Editing a nanobody against a helical face of valine--tRNA ligase

The nanobody covered a helical surface of valine--tRNA ligase from Mesorhizobium sp., where charged and polar side chains bordered a small hydrophobic patch. All structures here were computed models, and every outcome was a prediction drawn from them, with nothing measured.

Target sequence: MLSDATICLPLGSLVDLSAKKARLEKAIAKTEQETDRIARKLSNEKFVANANPDVVAAERERLGELASLKLALTRISEAG

Starting nanobody: QVQLVESGGGLVQVGGSLRLSCVVSGSALLLAIMGWYRQAPGKRREMVADITSSGSSTYAGSVKGRFTISRDNAKKTSYLQMNNVKPEDTGVYYCRLLSPHVYWGQGTQVTVSS

The predicted pose of the binder on its target:
Amino acid sequence: MLSDATICLPLGSLVDLSAKKARLEKAIAKTEQETDRIARKLSNEKFVANANPDVVAAERERLGELASLKLALTRISEAG
Amino acid sequence: QVQLVESGGGLVQVGGSLRLSCVVSGSALLLAIMGWYRQAPGKRREMVADITSSGSSTYAGSVKGRFTISRDNAKKTSYLQMNNVKPEDTGVYYCRLLSPHVYWGQGTQVTVSS
């Protein structure tokens, strides 16, 4: 019964876990927003055709980095 | 090594419905934008709809309110639900993927008959 089991957690630990989760969720959302922004740029054929090829290559690399970052953040959030 | 395979095309009556599917196979780790384009005889290929990995979608004005794009990330699949089809919807429909380069499918024919 609930009265037979007292769960004693340090208050600092509970606040710390909640704050860490909130920071991870915010980081995931920011990563998704940046991913969408870059993807829409690269999907625009006029941008790709007219931009410096090195800039386009950097944007493609950045998309890959953001995908890896989102995956890493998601795994950390699910493990905690 | 990335391949896009469309299915679901065919003959549909004016006012009817049809659902297209596009499955991405191969080593595509990033499905940044999945989309559908179409080409009618004698016309340029035009965008119909696309959807980002976060679920943000965009539609051509001519199909807004009638077509719905969706995606299933686990199945690496996009869907185009075509409702209330019109004769001008006739054409070859191509699946498109940004990952981070652009890939195209072979196309699937949709014919709207009266």
């Amino acid at each position: 019964m609930l009265s037979d089991a007292t769960i004693c957690l340090p208050l600092g630990s509970l606040v710390d876990l909640s704050a860490k989760k909130a920071r991870l969720e915010k980081a995931i959302a920011k990563t998704e927003q940046e991913t969408d922004r870059i993807a829409r740029k690269l999907s625009n054929e006029k941008f790709v055709a007219n931009a410096n090829p090195d800039v386009v290559a950097a944007e493609r690399e950045r998309l890959g980095e953001l995908a890896s970052l989102k995956l890493a953040l998601t795994r950390i959030s699910e493990a905690g | 090594q990335v391949q896009l395979v469309e299915s679901g095309g065919g003959l549909v009556q004016v006012g009817g419905s049809l659902r297209l599917s596009c499955v991405v196979s191969g080593s595509a780790l990033l499905l940044a934008i999945m989309g559908w384009y179409r080409q009618a005889p004698g016309k340029r290929r035009e965008m119909v709809a696309d959807i980002t990995s976060s679920g943000s979608s965009t539609y051509a004005g001519s199909v807004k309110g009638r077509f719905t794009i969706s995606r299933d990330n686990a199945k690496k699949t996009s869907y185009l639900q075509m409702n209330n089809v019109k004769p001008e919807d006739t054409g070859v429909y191509y699946c498109r993927l940004l990952s981070p380069h652009v890939y195209w499918g072979q196309g699937t024919q949709v014919t709207v008959s009266s």

Numbering ran sequentially along each chain, without an antibody scheme. Initially, the binder's CDR1 loop lay against target Ala39, Arg40, Leu63 and Ala67, CDR2 hydrogen-bonded to target Asp36, and CDR3 reached target Ala39, Leu42, Ser43, Arg60 and Leu63. Each candidate was compared with the parent sequence, the best design up to that point.

Candidate 1 was S53V+S54E. Binder Ser53 grazed target Thr35 and Asp36, and binder Ser54 hydrogen-bonded to that aspartate. The pair ranked lower. Val53 packed against target Glu32 and Thr35, but Glu54 sat near target Glu32 and Asp36, so charge repulsion may have outweighed the added packing.

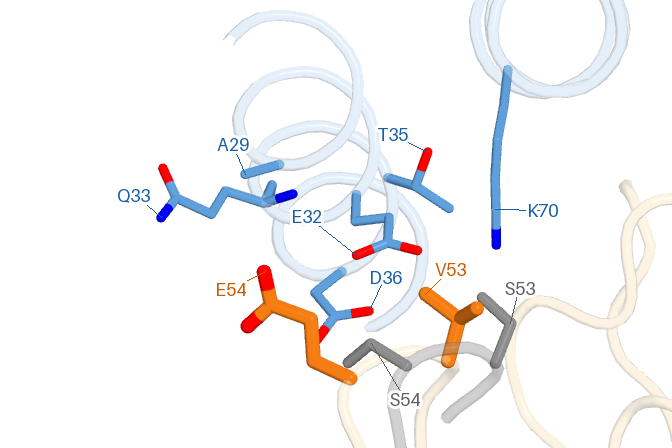
S53V+S54E near target Glu32, Thr35 and Asp36, with old side chains gray, new ones orange and target residues blue. The close-ups each come from a single predicted structure, whose polar contacts are dashed; the text counts only contacts that most of the models share.

Candidate 2, L30Q+T52P+S56I, changed binder Leu30, which rested on target Leu63 and Ala67, Thr52, which hydrogen-bonded to target Asp36, and Ser56, which brushed target Asp36 and Arg40. The calculation disfavored it. Gln30 made only faint contact and Pro52 had no hydroxyl to offer the aspartate; either loss could have mattered.

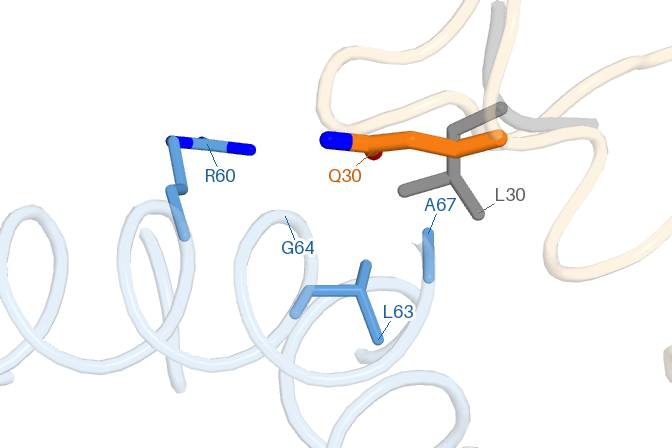
L30Q beside target Arg60, Leu63, Gly64 and Ala67.

In candidate 3, S56Y+R96Q+L98V replaced the binder's peripheral Ser56, its Arg96, hydrogen-bonded to target Ser43, and its Leu98, packed against target Ala39, Leu42 and Ser43. It was far inferior by the score. No reliable binding pose emerged, leaving no contacts to interpret.

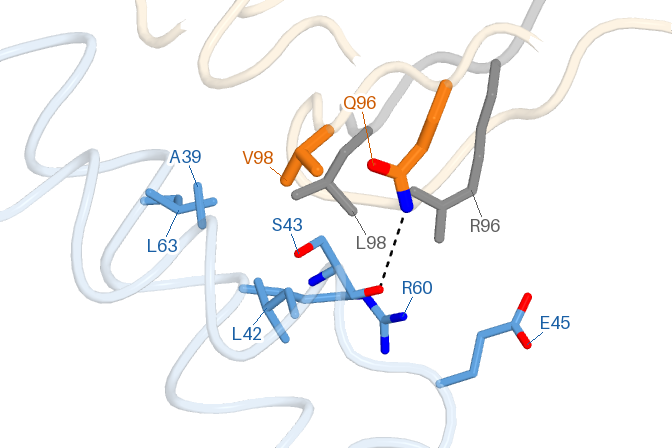
R96Q+L98V near target Leu42, Ser43 and Glu45.

Candidate 4 carried L30F+S53K+S54M, at the binder leucine on target Leu63 and Ala67 and the serines beside target Asp36. It ranked far lower. Phe30 kept the leucine's partners, Lys53 approached target Lys70, and Met54 traded a hydrogen bond for packing. Repulsion between the lysines and the missing bond were plausible costs.

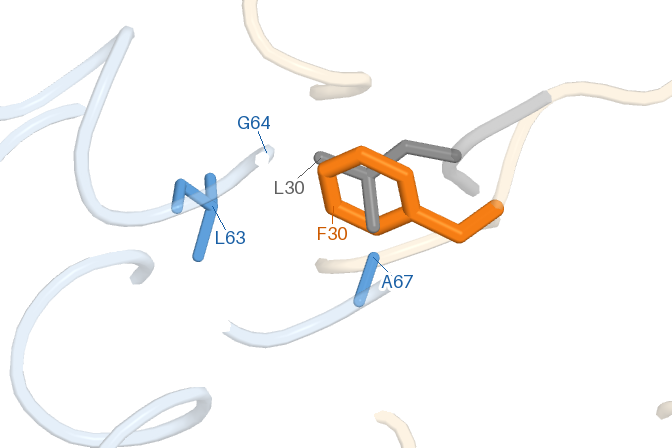
L30F with target Leu63, Gly64 and Ala67.

Candidate 5, L30F+L98I+P100G, altered both of those binder leucines and Pro100, which lay on target Arg60 and Leu63 and made a backbone hydrogen bond to the arginine. The calculation strongly disfavored it. Its placement was uncertain. Glycine may have loosened CDR3, though the edits could not be separated.

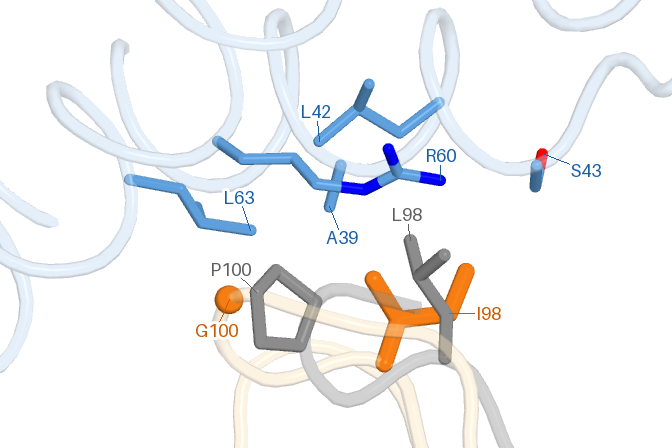
L98I+P100G near target Leu42, Ser43 and Arg60.

For candidate 6, T52W+L98V changed binder Thr52 at target Asp36 and binder Leu98 at the patch around target Leu42. This proved far inferior by the score and gave no dependable pose. Tryptophan may have been too bulky, or valine too short.

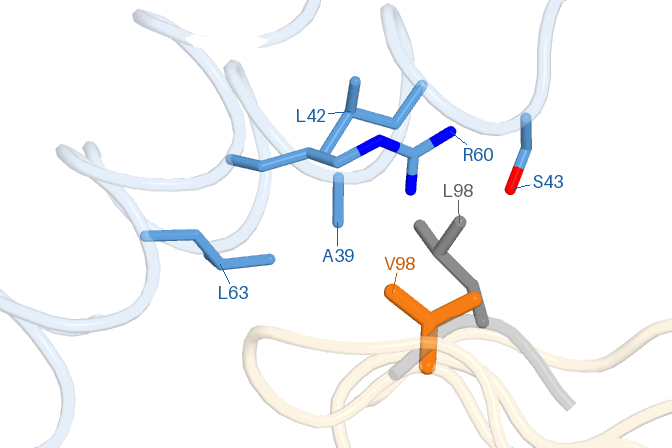
L98V beside target Ala39, Leu42 and Ser43.

Candidate 7 was T52H+L98F+P100D, at binder residues touching target Asp36, Leu42 and Arg60, respectively. It ranked far lower. The model could not place it with confidence, so the cause remained open.

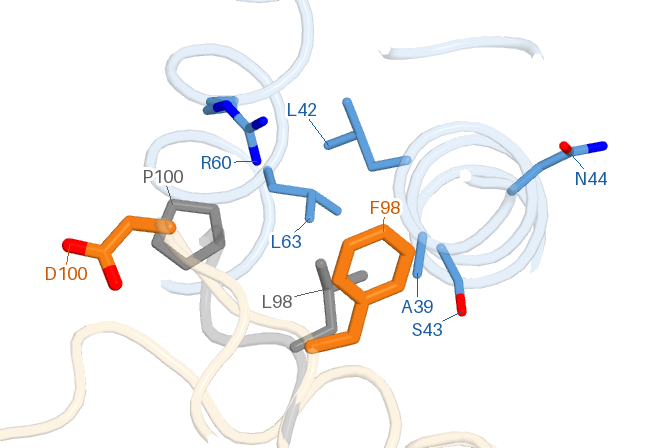
L98F+P100D overlaid on the parent's pose, near target Leu42, Ser43 and Arg60.

Candidate 8, S56Y+R96H, replaced binder Ser56, loosely against target Asp36 and Arg40, and binder Arg96, bonded to target Ser43. It was heavily disfavored by the calculation. Tyr56 made a backbone hydrogen bond to target Arg40, but His96 scarcely reached target Ser43, and binder Leu98 lost contact with that serine. Arginine's reach probably mattered here.

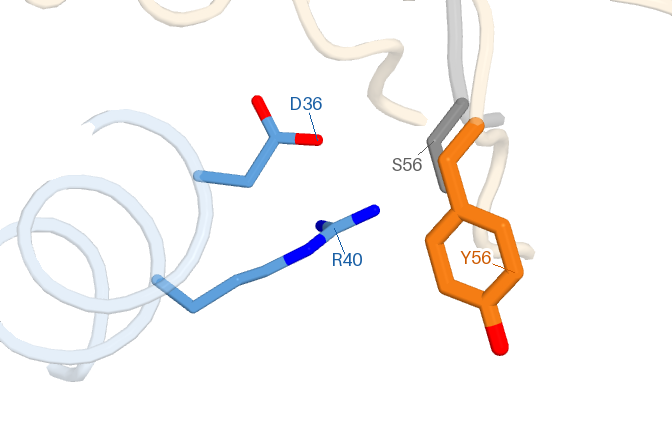
S56Y with target Asp36 and Arg40.

Candidate 9 combined S54D+L98R+P100A, where the binder had bonded to target Asp36 and packed around target Leu42 and Arg60. By the score it was far inferior. With no trustworthy pose, it could only be inferred that an acid facing acids, or a charge on the hydrophobic patch, was costly.

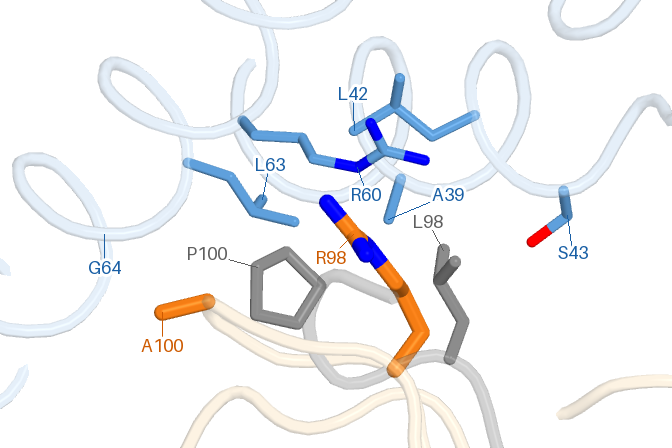
L98R+P100A near target Ala39, Leu42 and Arg60.

In candidate 10, L30I+P100F changed binder Leu30 and Pro100, both in contact with target Leu63. It ranked far lower, and its position on the target was unresolved. The loop may have depended on proline's rigidity or compact size.

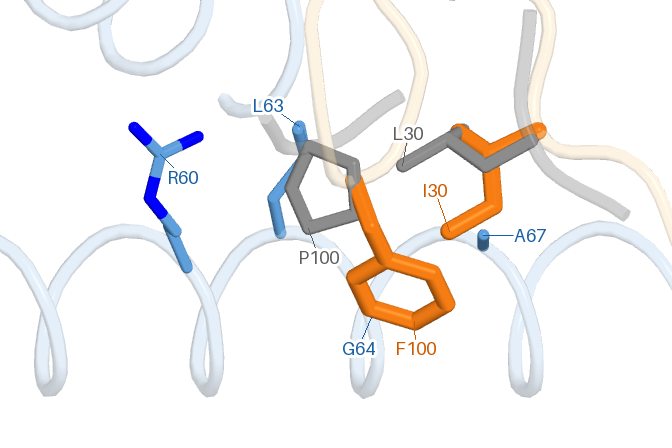
L30I+P100F beside target Arg60, Leu63 and Ala67.

Candidate 11, L30I+T52S, edited binder Leu30, on target Leu63 and Ala67, and binder Thr52, bonded to target Asp36. The calculation favored it, and it became the parent sequence. Ile30 kept the packing, Ser52 kept the hydrogen bond, and binder Leu29 now met target Gly64. Small changes of shape that preserved the chemistry may have improved the fit.

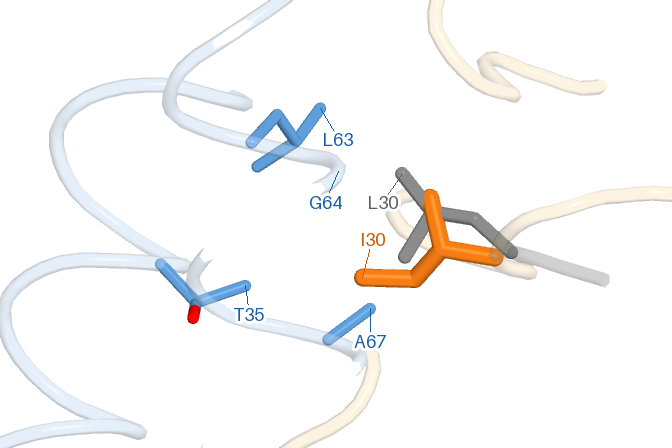
L30I with target Leu63, Gly64 and Ala67.

Candidate 12 was L98I+H101W. Binder Leu98 covered target Ala39, Leu42 and Ser43, while binder His101 leaned on target Arg60. The result was far inferior by the score. Trp101 still met the arginine, but Ile98 packed only against the serine, to which binder Arg96 lost a hydrogen bond. CDR3 may have seated less well.

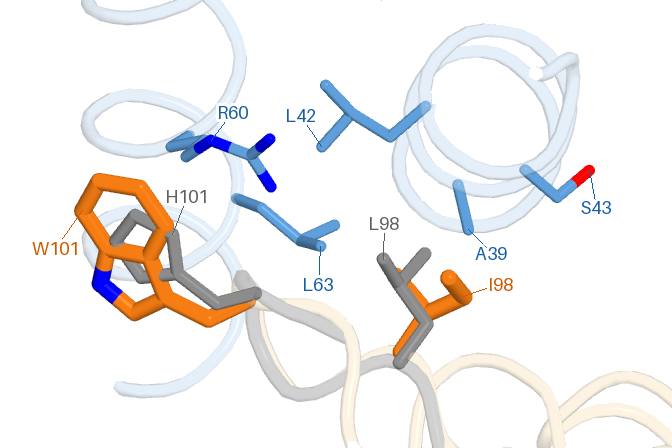
L98I+H101W near target Leu42, Ser43 and Arg60.

Candidate 13, T58G+H101T+V102S, changed binder Thr58, which skimmed target Arg40, His101, on target Arg60, and Val102, which had no stable contact. It ranked lower. The new residues behaved much like the old, and binder Arg96 added packing on target Ser43, so the contacts did not explain the drop.

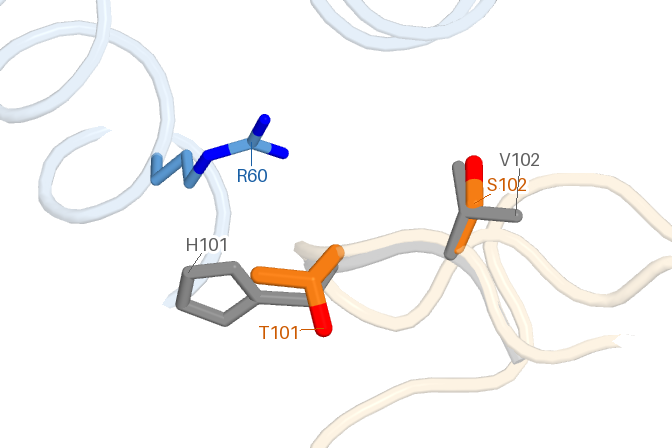
H101T+V102S with target Arg60.

Candidate 14 carried A32Y+I33L+S57T. Binder Ala32 scarcely reached target Ala39 and Leu63, Ile33 packed against target Ala39 and Arg40, and Ser57 grazed that arginine. It was superior by the score and became the parent sequence. Tyr32 lay against target Thr35 and Leu63 and hydrogen-bonded to the latter's backbone, while Leu33 and Thr57 stayed by target Arg40. Binder Thr58, Arg96 and His101 gained polar links to target Arg40, Glu45 and Arg60, respectively, although some contacts went, including binder Pro100's backbone bond. The tyrosine plausibly filled unused space, but its contribution was not isolated.

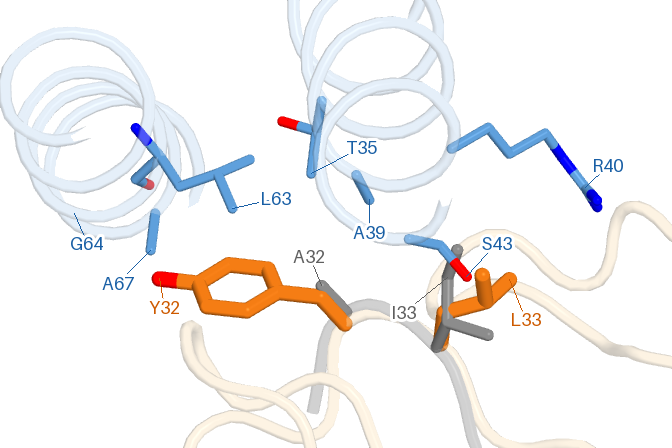
A32Y+I33L near target Thr35, Ala39, Arg40 and Leu63.

Candidate 15, L33F+S54N+L98I, replaced binder Leu33 on target Arg40, Ser54 at target Glu32 and Asp36, and Leu98 on target Ala39 and Leu42. The calculation strongly disfavored it. No convincing pose was found to show which edit was responsible.

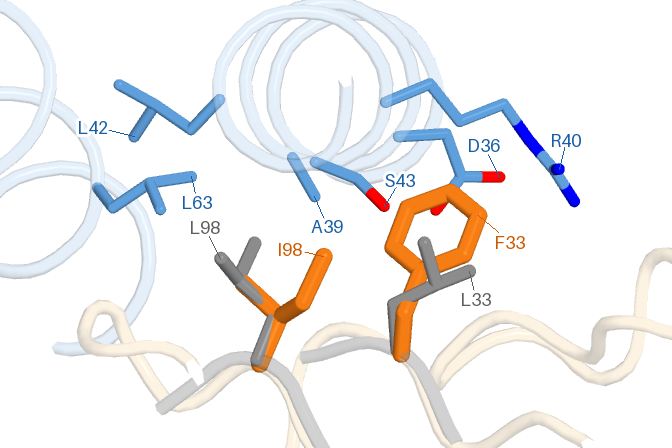
L33F+L98I overlaid on the parent's pose, near target Ala39, Arg40 and Leu42.

In candidate 16, Y32L+S53N+H101Y changed binder Tyr32, spanning target Thr35 and Leu63, the lightly engaged Ser53, and His101, bonded to target Arg60. It ranked far lower. Leu32 retained only packing on target Leu63, Asn53 made little contact, and Tyr101 touched the arginine without bonding. These losses probably outweighed the return of binder Pro100's backbone bond.

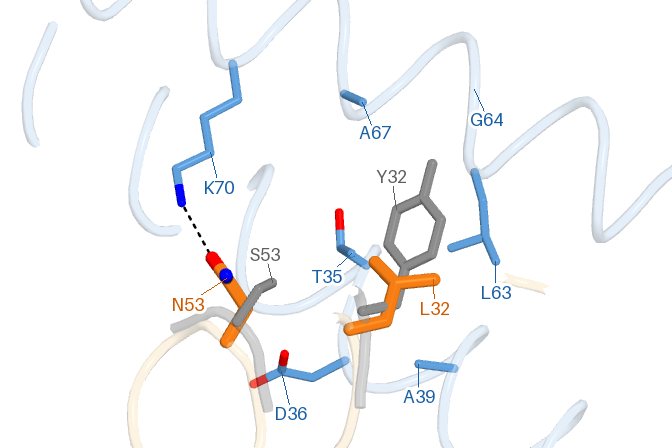
Y32L+S53N beside target Thr35, Asp36, Leu63 and Lys70.

Candidate 17 was T58D+L98I+V102S. Binder Thr58 hydrogen-bonded to target Arg40, Leu98 rested on target Ala39 and Leu42, and Val102 brushed target Leu42. Favored by the calculation, it became the parent sequence. Ile98 packed against target Leu42 and Ser43, Asp58 hardly touched target Arg40, and Ser102 had no lasting contact. Binder Leu33 reached target Ala39 and binder Ser56 gained a bond to target Arg40, while binder Arg96 and His101 lost polar links. This mixed exchange gave no clear explanation. Since L98I had also appeared in much poorer candidates, their outcomes probably depended on the surrounding sequence.

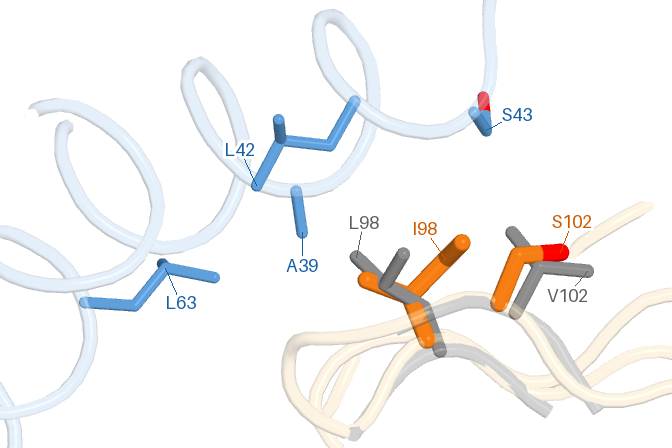
L98I+V102S with target Ala39, Leu42 and Ser43.

Candidate 18, D50E+S56P+P100Q, changed binder Asp50 and Ser56, which held target Arg40 by a salt bridge and hydrogen bonds, and binder Pro100, on target Arg60. It was far inferior by the score. Glu50 kept the bridge and bonded to target Ser43, but Pro56 retained only the backbone bond. Gln100 made a backbone bond to target Arg60, yet neither it nor binder His101 packed there. Losing the hydroxyl and that packing may have been the cost.

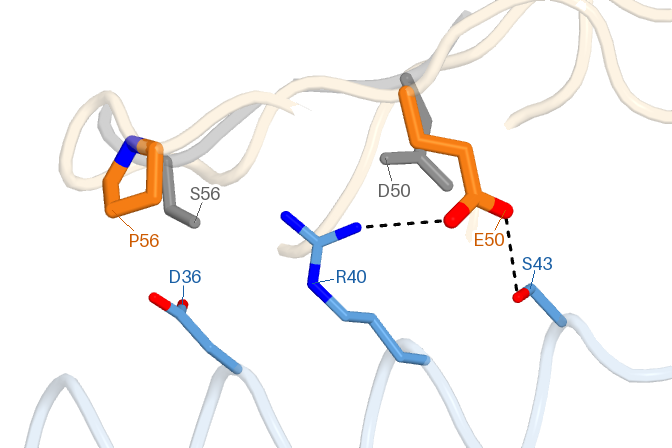
D50E+S56P near target Asp36, Arg40 and Ser43.

The best design was candidate 17, carrying L30I+A32Y+I33L+T52S+S57T+T58D+L98I+V102S. It ranked far higher than the starting nanobody, and its interface was modeled with confidence.

Final nanobody: QVQLVESGGGLVQVGGSLRLSCVVSGSALILYLMGWYRQAPGKRREMVADISSSGSTDYAGSVKGRFTISRDNAKKTSYLQMNNVKPEDTGVYYCRLISPHSYWGQGTQVTVSS

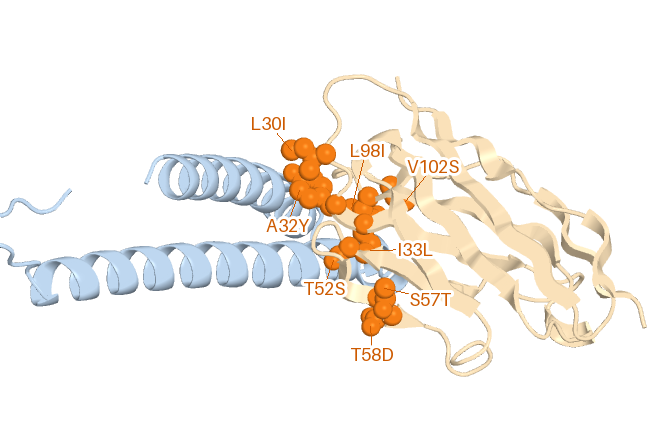
The final complex, with the target pale blue, the binder pale orange and side chains that differ from the start as orange spheres.

Overall, the predictions favored small hydroxyl side chains at binder positions 52 and 54, facing target Asp36. Around target Arg40 they favored an acid at binder position 50, serine at 56 and an aliphatic residue at 33. Binder Tyr32 supplied both packing and a hydrogen bond across target Thr35 and Leu63. In CDR3, the preferred set was Arg96 reaching target Ser43, leucine or, in a suitable background, isoleucine at 98 on target Leu42, and Pro100 and His101 against target Arg60. The binder's framework Arg45 also formed a salt bridge with target Glu45.

The predictions disfavored candidates that put like charges near target Glu32, Asp36 or Lys70, removed the hydroxyls facing target Asp36, or replaced binder Arg96, Pro100 or His101. Because every candidate combined edits, these preferences were inferences from combinations, with no single edit tested alone.